# Designing a minibinder against a Paenibacillus immunity-domain protein

The target was the Immunity MXAN-0049 protein domain-containing protein from Paenibacillus.

Target sequence: MKVWKWGYESDKYDSFTFPNRDAVSQYLDPYFNGTVIGEKWGVVPFETYRSRKRCDCTGIGSHIPIFGERTVEVLAPYLNSNVELLPLQHPSKRFYAVNVIRLIDALDYENSEVEYVEGHPGFVRDVHRFAFKLDVIQESPIFMIPEYKSLRIFVTDTFKEAVEANGLKGFTFELLWDSEMNNDAEADLEWQYQEALAAVERNKGEEFSFDEAIKRMEAGESLASGQWRLQQAPDGTIRLGNLQADGSYNWIQPIFYPPVLLDLKWHVVNSLPVK

Starting binder sequence: NEYIDEQYKKIKKEFRDLFYKLIENINDDDDGFFKDEEEAEDLVELWEELFEMAKELLEEMLDNDEDEEKIEEIFFLYKKIQEMKEVIKKLFEQ

A model of the two together, with the target as the first chain:
């Protein structure tokens, strides 16, 4: 499933104007935030200013779609209870300001790259890479999320495909997320490696020199320092382990100890299986 | 707080005035969005100034533990201004 940022093409198609600034201030500025407007909606004059190519969609800012009559008819199954259609007063054509009222907690924070306002984790400043909760968005072809309330309209494949299949003009779609292509196996392994290193650090006890580590290993203990492990195999031989990306260790029987080990601080850990 | 309310109203008014100026430029321009490069640069600067005003107000309200409902209103206005800056920046890349 894919999620797209809705948009509109502003320079190829008919241009529009709002001849009554007071109506804009009264009916547009305070609303379109996920709440129902209903009977509070009034008369908002809307005019074609310059004729170019005919469009089926335009908009106000990033969060108020304006649909023509054909768009409303064709997209009705997807609009339904997700939006409120608010008539604009146009001399010759039927246009609707679209109030998206489907406001859902769809952002997947675990898999998104989210920037917060410093010191205020309740306020999302930006989302640099989006991920969405599939179970939340399955039945929501058009929606908003709280983090971008009154800022962005999100649509699914179902909505975008309906627009394209019917040849509706004026829409743009920016891909934000693909549930089937969002994993980088190499990035996942690097994250796992860093988490494994952090786990070793969180669980360490008393630290001591390499010389002491060798004495303890000869006494049957297993030792670690960052990515490195030292322990004896069942045959009494020394095994040096190097942490791998999957959290396992690559074990060798050292001919000599690498000089880097001599300057490290070592601690006791639970033994791992080794041959 | 009377200062915060006055600044909020000022920022809302300036946002509306700049938004209408943007619409008028789009409607009046026969060859695209802007009449010349100097006019385009002036508009970008005005939006950047508005953004800084909104950012400063938001930070002040957060530091003073203002009512969370008021903070939310300023926060979304600040983000709207940020979105408009990005729209205008894209238009210059044309």

Every structure and binding outcome described here was computed, and none was measured.

## The first helix and the patch around target Phe123

In round 1, the F19Y+L58F variant was predicted to form a better interface and became the best design so far. On the binder's first helix, Phe19 had rested against target Ile60; Tyr19 hydrogen-bonded to the backbone of target Gly61, presumably through its added hydroxyl. On the second helix, Leu58 had made no lasting contact, whereas the larger Phe58 reached the hydrophobic side chains of target Val117 and Phe123. Either substitution could have supplied the gain.

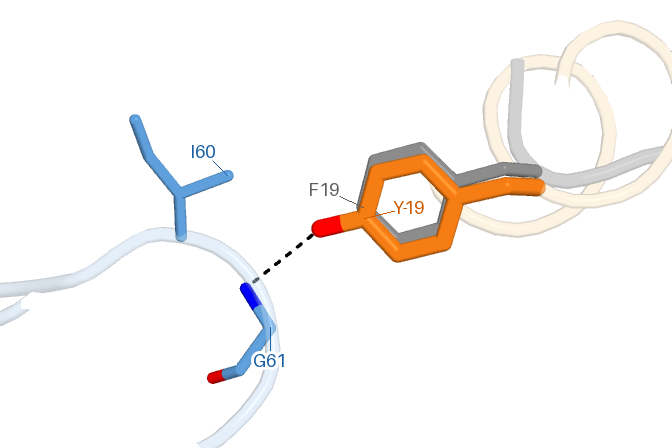
F19Y beside target Ile60 and Gly61, with the old binder overlaid on the new pose, the old side chain in gray, the new one in orange and target residues in blue. Dashes in these pictures mark polar contacts in a single prediction; the discussion ignores those that don't recur across predictions.

For round 2's N27L+F75L+F76I variant, the predicted affinity declined. Binder Asn27 had hydrogen-bonded to target Phe16 and Arg50, while Leu27 only lay against target Ser15 and Tyr49. On the third helix, Leu75 kept target Phe123 but lost Val117, and Ile76 kept target Lys149 but lost Glu147 and Leu151. The binder also shifted. Lost hydrogen bonds and smaller hydrophobic side chains may both have contributed.

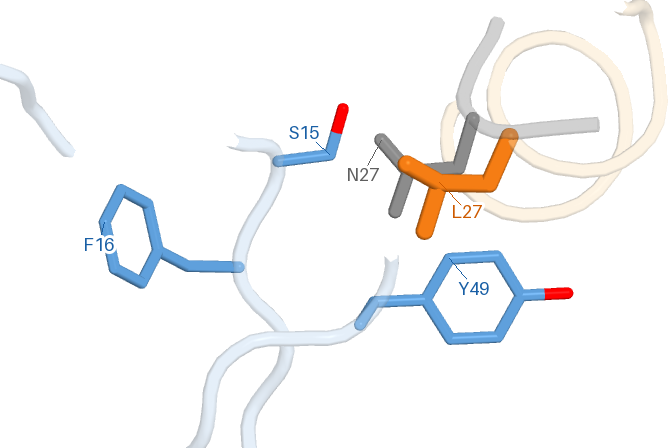
N27L with target Ser15, Phe16 and Tyr49.

Round 3 set R16H+E72D+F75Y against the best design so far, and the prediction went against the variant. Binder His16 could not reproduce Arg16's salt bridge to target Asp29, although the shorter Asp72 preserved the one to target Lys149. Binder Tyr75 gave up target Val117 but packed against Val124 and hydrogen-bonded to its backbone. Binder Asn27 lost its bond to target Phe16, so the new hydrogen bond came with losses elsewhere.

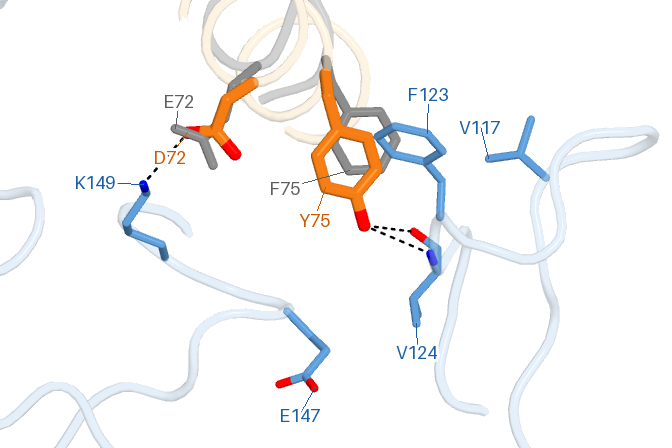
F75Y and E72D with target Val117, Phe123, Val124, Glu147 and Lys149.

In round 4, D36L+E37M+L62R made predicted binding far weaker, and the complex could not be modelled reliably. Binder Asp36 and Glu37, where a loop entered the second helix, had no persistent target contacts, so making them hydrophobic may have exposed greasy surface. Arginine also brought a charge to where binder Leu62 had packed against target His120 and Phe123. These effects could not be separated.

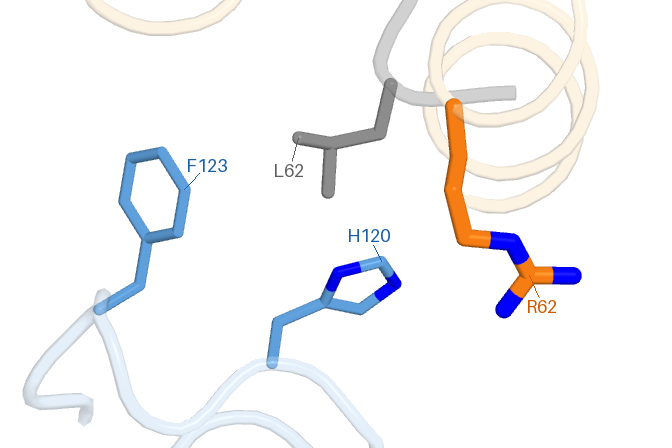
L62R, overlaid on the earlier design's pose, near target His120 and Phe123.

## The binder's loop and its contacts with charged residues

Round 5's R16P+F34W variant was predicted to form a poorer interface. In the binder's loop, Phe34 had only grazed target Ile255; Trp34 bonded to that residue's backbone and packed against it and Phe256. However, binder Pro16 merely touched target Asp29, without Arg16's salt bridge, and the pose moved. Proline lacks the backbone NH that a helix needs, so distortion of the first helix may have outweighed the tryptophan's contacts.

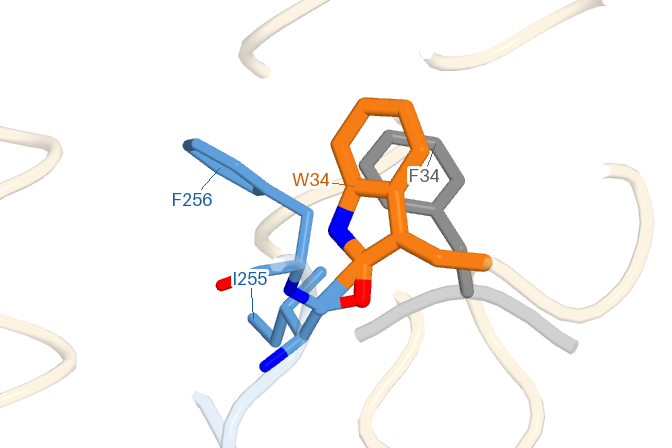
F34W with target Ile255 and Phe256.

With E37L+F58L+E83K in round 6, the computed affinity fell sharply and no dependable pose emerged. Binder Glu83 had formed a salt bridge with target Arg152, which a lysine would be expected to repel. F58L removed the ring lying against target Val117 and Phe123, and E37L again made a charged binder position hydrophobic. Charge reversal was a plausible cause, but it was not tested alone.

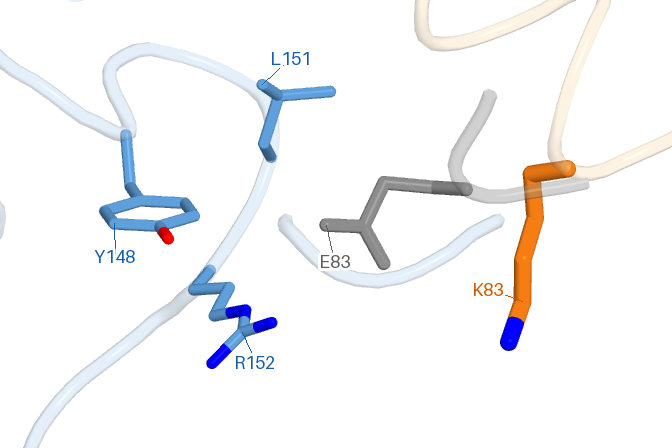
E83K with target Tyr148, Leu151 and Arg152.

In round 7, Y20L+K80P+E93S was predicted to trail the best design so far by a wide margin, with its placement on the target uncertain. Binder Tyr20 had covered target Arg21 and Val24, and leucine offered less surface to do so. Binder Lys80 had lain against target Ser150 and Leu151, and proline there risked kinking the third helix. Binder Glu93 had no regular contact to lose.

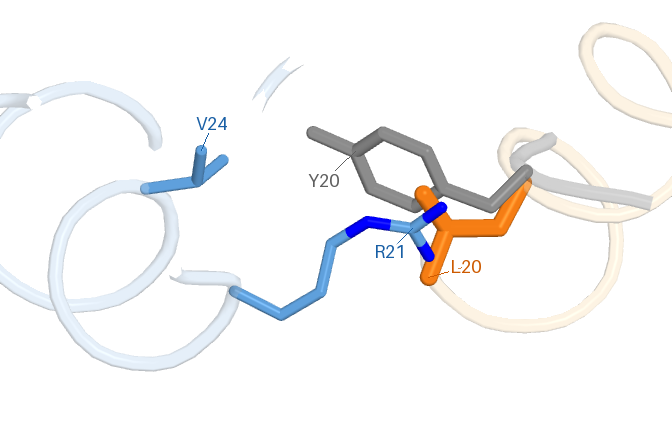
Y20L, overlaid on the earlier design's pose, beside target Arg21 and Val24.

## The first helix and the flank around target Phe256

N27L+F92L, in round 8, weakened predicted binding. Binder Leu27 stayed against target Tyr49 but lacked Asn27's hydrogen bonds to target Phe16 and Arg50. Near the binder's C-terminus, Leu92 no longer reached target Phe256 as Phe92 had. The pose shifted, and binder Tyr19 lost its bond to target Gly61. As in round 2, leucine seemed a poor replacement for a polar amide, though again it was not the only change.

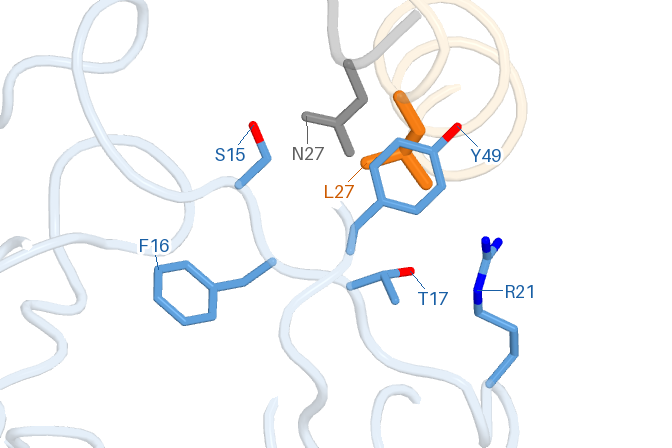
N27L with target Ser15, Phe16, Thr17, Arg21 and Tyr49.

For the Y20W variant of round 9, the modelled interface was better, and the substitution was carried forward. Binder Trp20 retained the tyrosine's packing on target Arg21 and Val24, extended it to Phe18 and added a hydrogen bond to Ser25. Here the gain belonged to a single substitution. The indole probably suited this site because it combined a broad hydrophobic face with an NH donor.

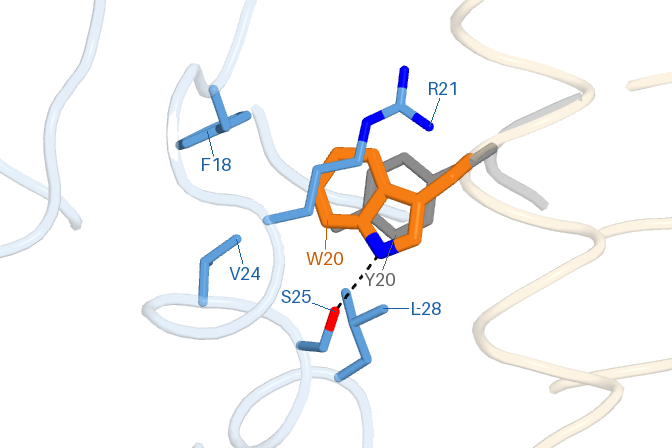
Y20W among target Phe18, Arg21, Val24, Ser25 and Leu28.

For F15Y+E37P+F92L in round 10, the predicted affinity dropped. Binder Glu37 and Phe92 both touched target Phe256 in the best design so far, and neither replacement did. Binder Tyr15 lost Phe15's marginal contact with target Leu28 and Asp29. The binder shifted, breaking the bonds from its Tyr19 and Asn27 to target Gly61 and Phe16. New contacts with target Arg50, Arg52 and Arg125 apparently did not compensate.

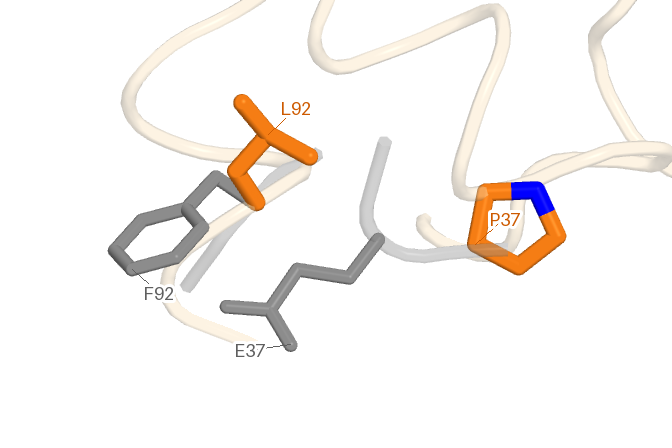
F92L and E37P, with the old binder overlaid on the new pose and no target residue near enough to draw.

Round 11 compared N27Y+E37P+F92I with the best design so far, and the latter kept the predicted advantage. Binder Pro37 and Ile92 both missed target Phe256. Binder Tyr27 leaned on target Ser15 without Asn27's hydrogen bonds. Nearby, binder Asp28 lost its bond to target Tyr49, and binder Asp30 its salt bridge to target Arg50, suggesting that the bulky ring disturbed this polar network.

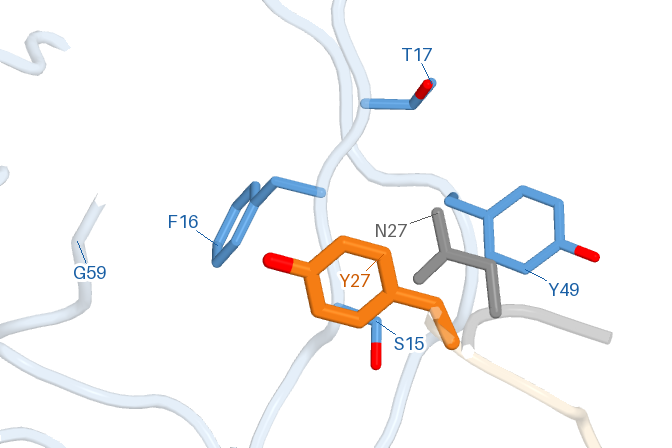
N27Y with target Ser15, Phe16, Thr17, Tyr49 and Gly59.

## The third helix and its neighbors

In round 12, Y78F alone made predicted binding weaker. Binder Tyr78 had only brushed target Arg125, and Phe78 made no sustained contact. Elsewhere, the salt bridge to target Asp29 passed from binder Arg16 to Lys80. The missing hydroxyl may have mattered near the arginine, but these contacts did not clearly explain the result.

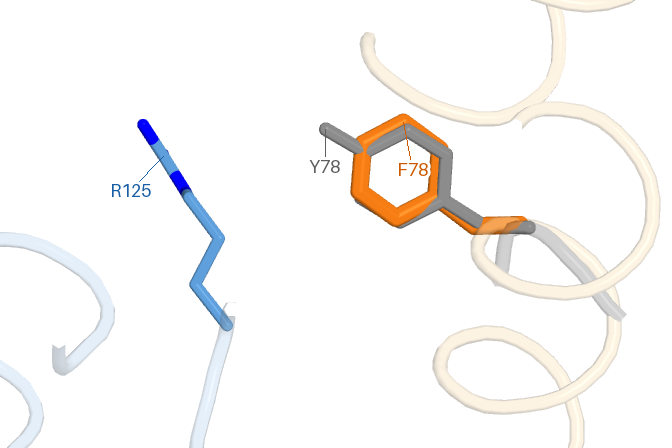
Y78F beside target Arg125.

Round 13's F34P+K55E+K89Y variant was predicted to form a better interface, and all three substitutions were retained. Binder Lys89 had not engaged the target, whereas Tyr89 packed against target Phe256 and Pro259, ring-shaped partners well suited to an aromatic side chain. Binder Glu55 brought an opposite charge near target Arg125, though with little contact, and Pro34 gave up the loop's faint touch on target Ile255. Binder Lys79 moved its hydrogen bond from the backbone of target Glu147 to that of Arg125, and binder Arg16 lost its salt bridge. Tyr89 offered the clearest explanation, but was never isolated.

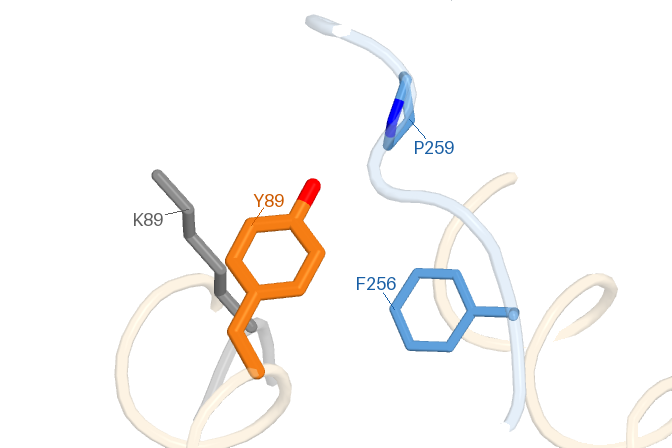
K89Y with target Phe256 and Pro259.

With Y19W+K79N+E83P in round 14, the computed affinity declined steeply. Binder Trp19 packed against target Phe18, Leu28 and Ile60 but lost the hydrogen bond to Gly61. The shorter Asn79 still touched target Leu151 without bonding to Arg125. Binder Pro83 abandoned Glu83's salt bridges to target Lys5 and Arg152, and may have bent the third helix. Added hydrophobic contact apparently could not repay these polar losses.

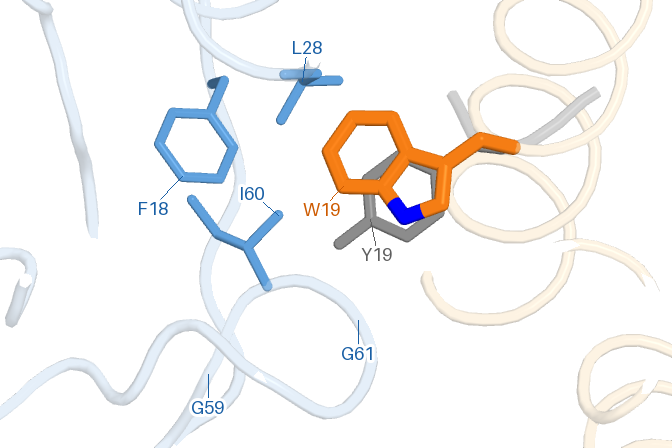
Y19W with target Phe18, Leu28, Gly59, Ile60 and Gly61.

## Contacts around target Arg21 and His120

In round 15, K12H+W20T fell far behind the best design so far in predicted binding. Binder Thr20 touched only target Arg21, losing the tryptophan's contacts with Phe18, Val24 and Ser25. Binder His12, shorter and mostly uncharged, lost Lys12's salt bridge to target Asp29. The result agreed with round 9 in favoring a large ring at binder position 20, although the lost charge could have shared the blame.

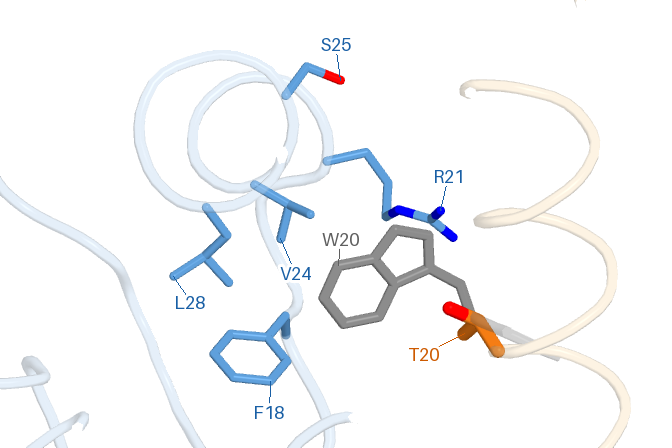
W20T among target Phe18, Arg21, Val24, Ser25 and Leu28.

L62R+F92M+E93Q, in round 16, weakened predicted binding. Binder Arg62 kept the leucine's contact with target His120 and added a hydrogen bond to it. Binder Met92 still met target Phe256, and Gln93 still met target Ile252, so the contacts left the decline unexplained. The variant did show that Arg62 was compatible with a modelled pose, making it unlikely to be the sole cause in round 4.

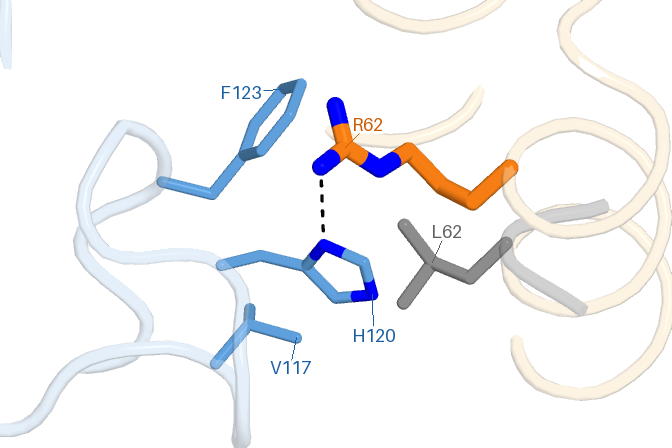
L62R with target Val117, His120 and Phe123.

## What the predictions favor

The best design overall came from round 13 and carried F19Y+Y20W+F34P+K55E+L58F+K89Y. It was predicted to bind far better than the starting design, with a confidently modelled interface.

Final binder sequence: NEYIDEQYKKIKKEFRDLYWKLIENINDDDDGFPKDEEEAEDLVELWEELFEMAEELFEEMLDNDEDEEKIEEIFFLYKKIQEMKEVIYKLFEQ

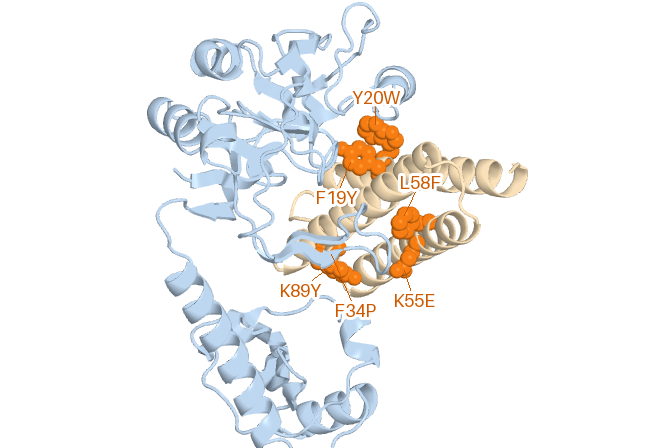
The whole final complex, with the target in pale blue, the binder in pale orange and the side chains that differ from the start as orange spheres.

The predictions favored aromatic side chains at several sites. The firmest evidence was for binder Trp20, against target Phe18, Arg21, Val24 and Ser25, and for keeping tyrosine at binder position 78, which bonded to target Arg125 in the final model. Combined substitutions supported binder Tyr19 at target Gly61, binder Phe58 and Phe75 at target Val117 and Phe123, binder Phe76 at target Leu151, and binder Tyr89 and Phe92 at target Phe256.

Between these sites, the models favored matched polar groups. Binder Asn27, Asp28 and Asp30 engaged target Phe16, Tyr49 and Arg50, and the long binder Lys79 reached the backbone of target Arg125. Acidic binder residues at 24, 72 and 83 met target Arg21, Lys149 and the Lys5 and Arg152 pair, respectively, while binder Lys12 met target Asp29.

The predictions argued against shrinking the interface aromatics, replacing Asn27 with a bulky or hydrophobic residue, removing the negative charge at binder position 83, and putting proline in the helices, although proline was tolerated in the loop. Most of these cautions came from combined substitutions. New contacts alone did not ensure better predicted binding, especially when existing hydrogen bonds and salt bridges were lost.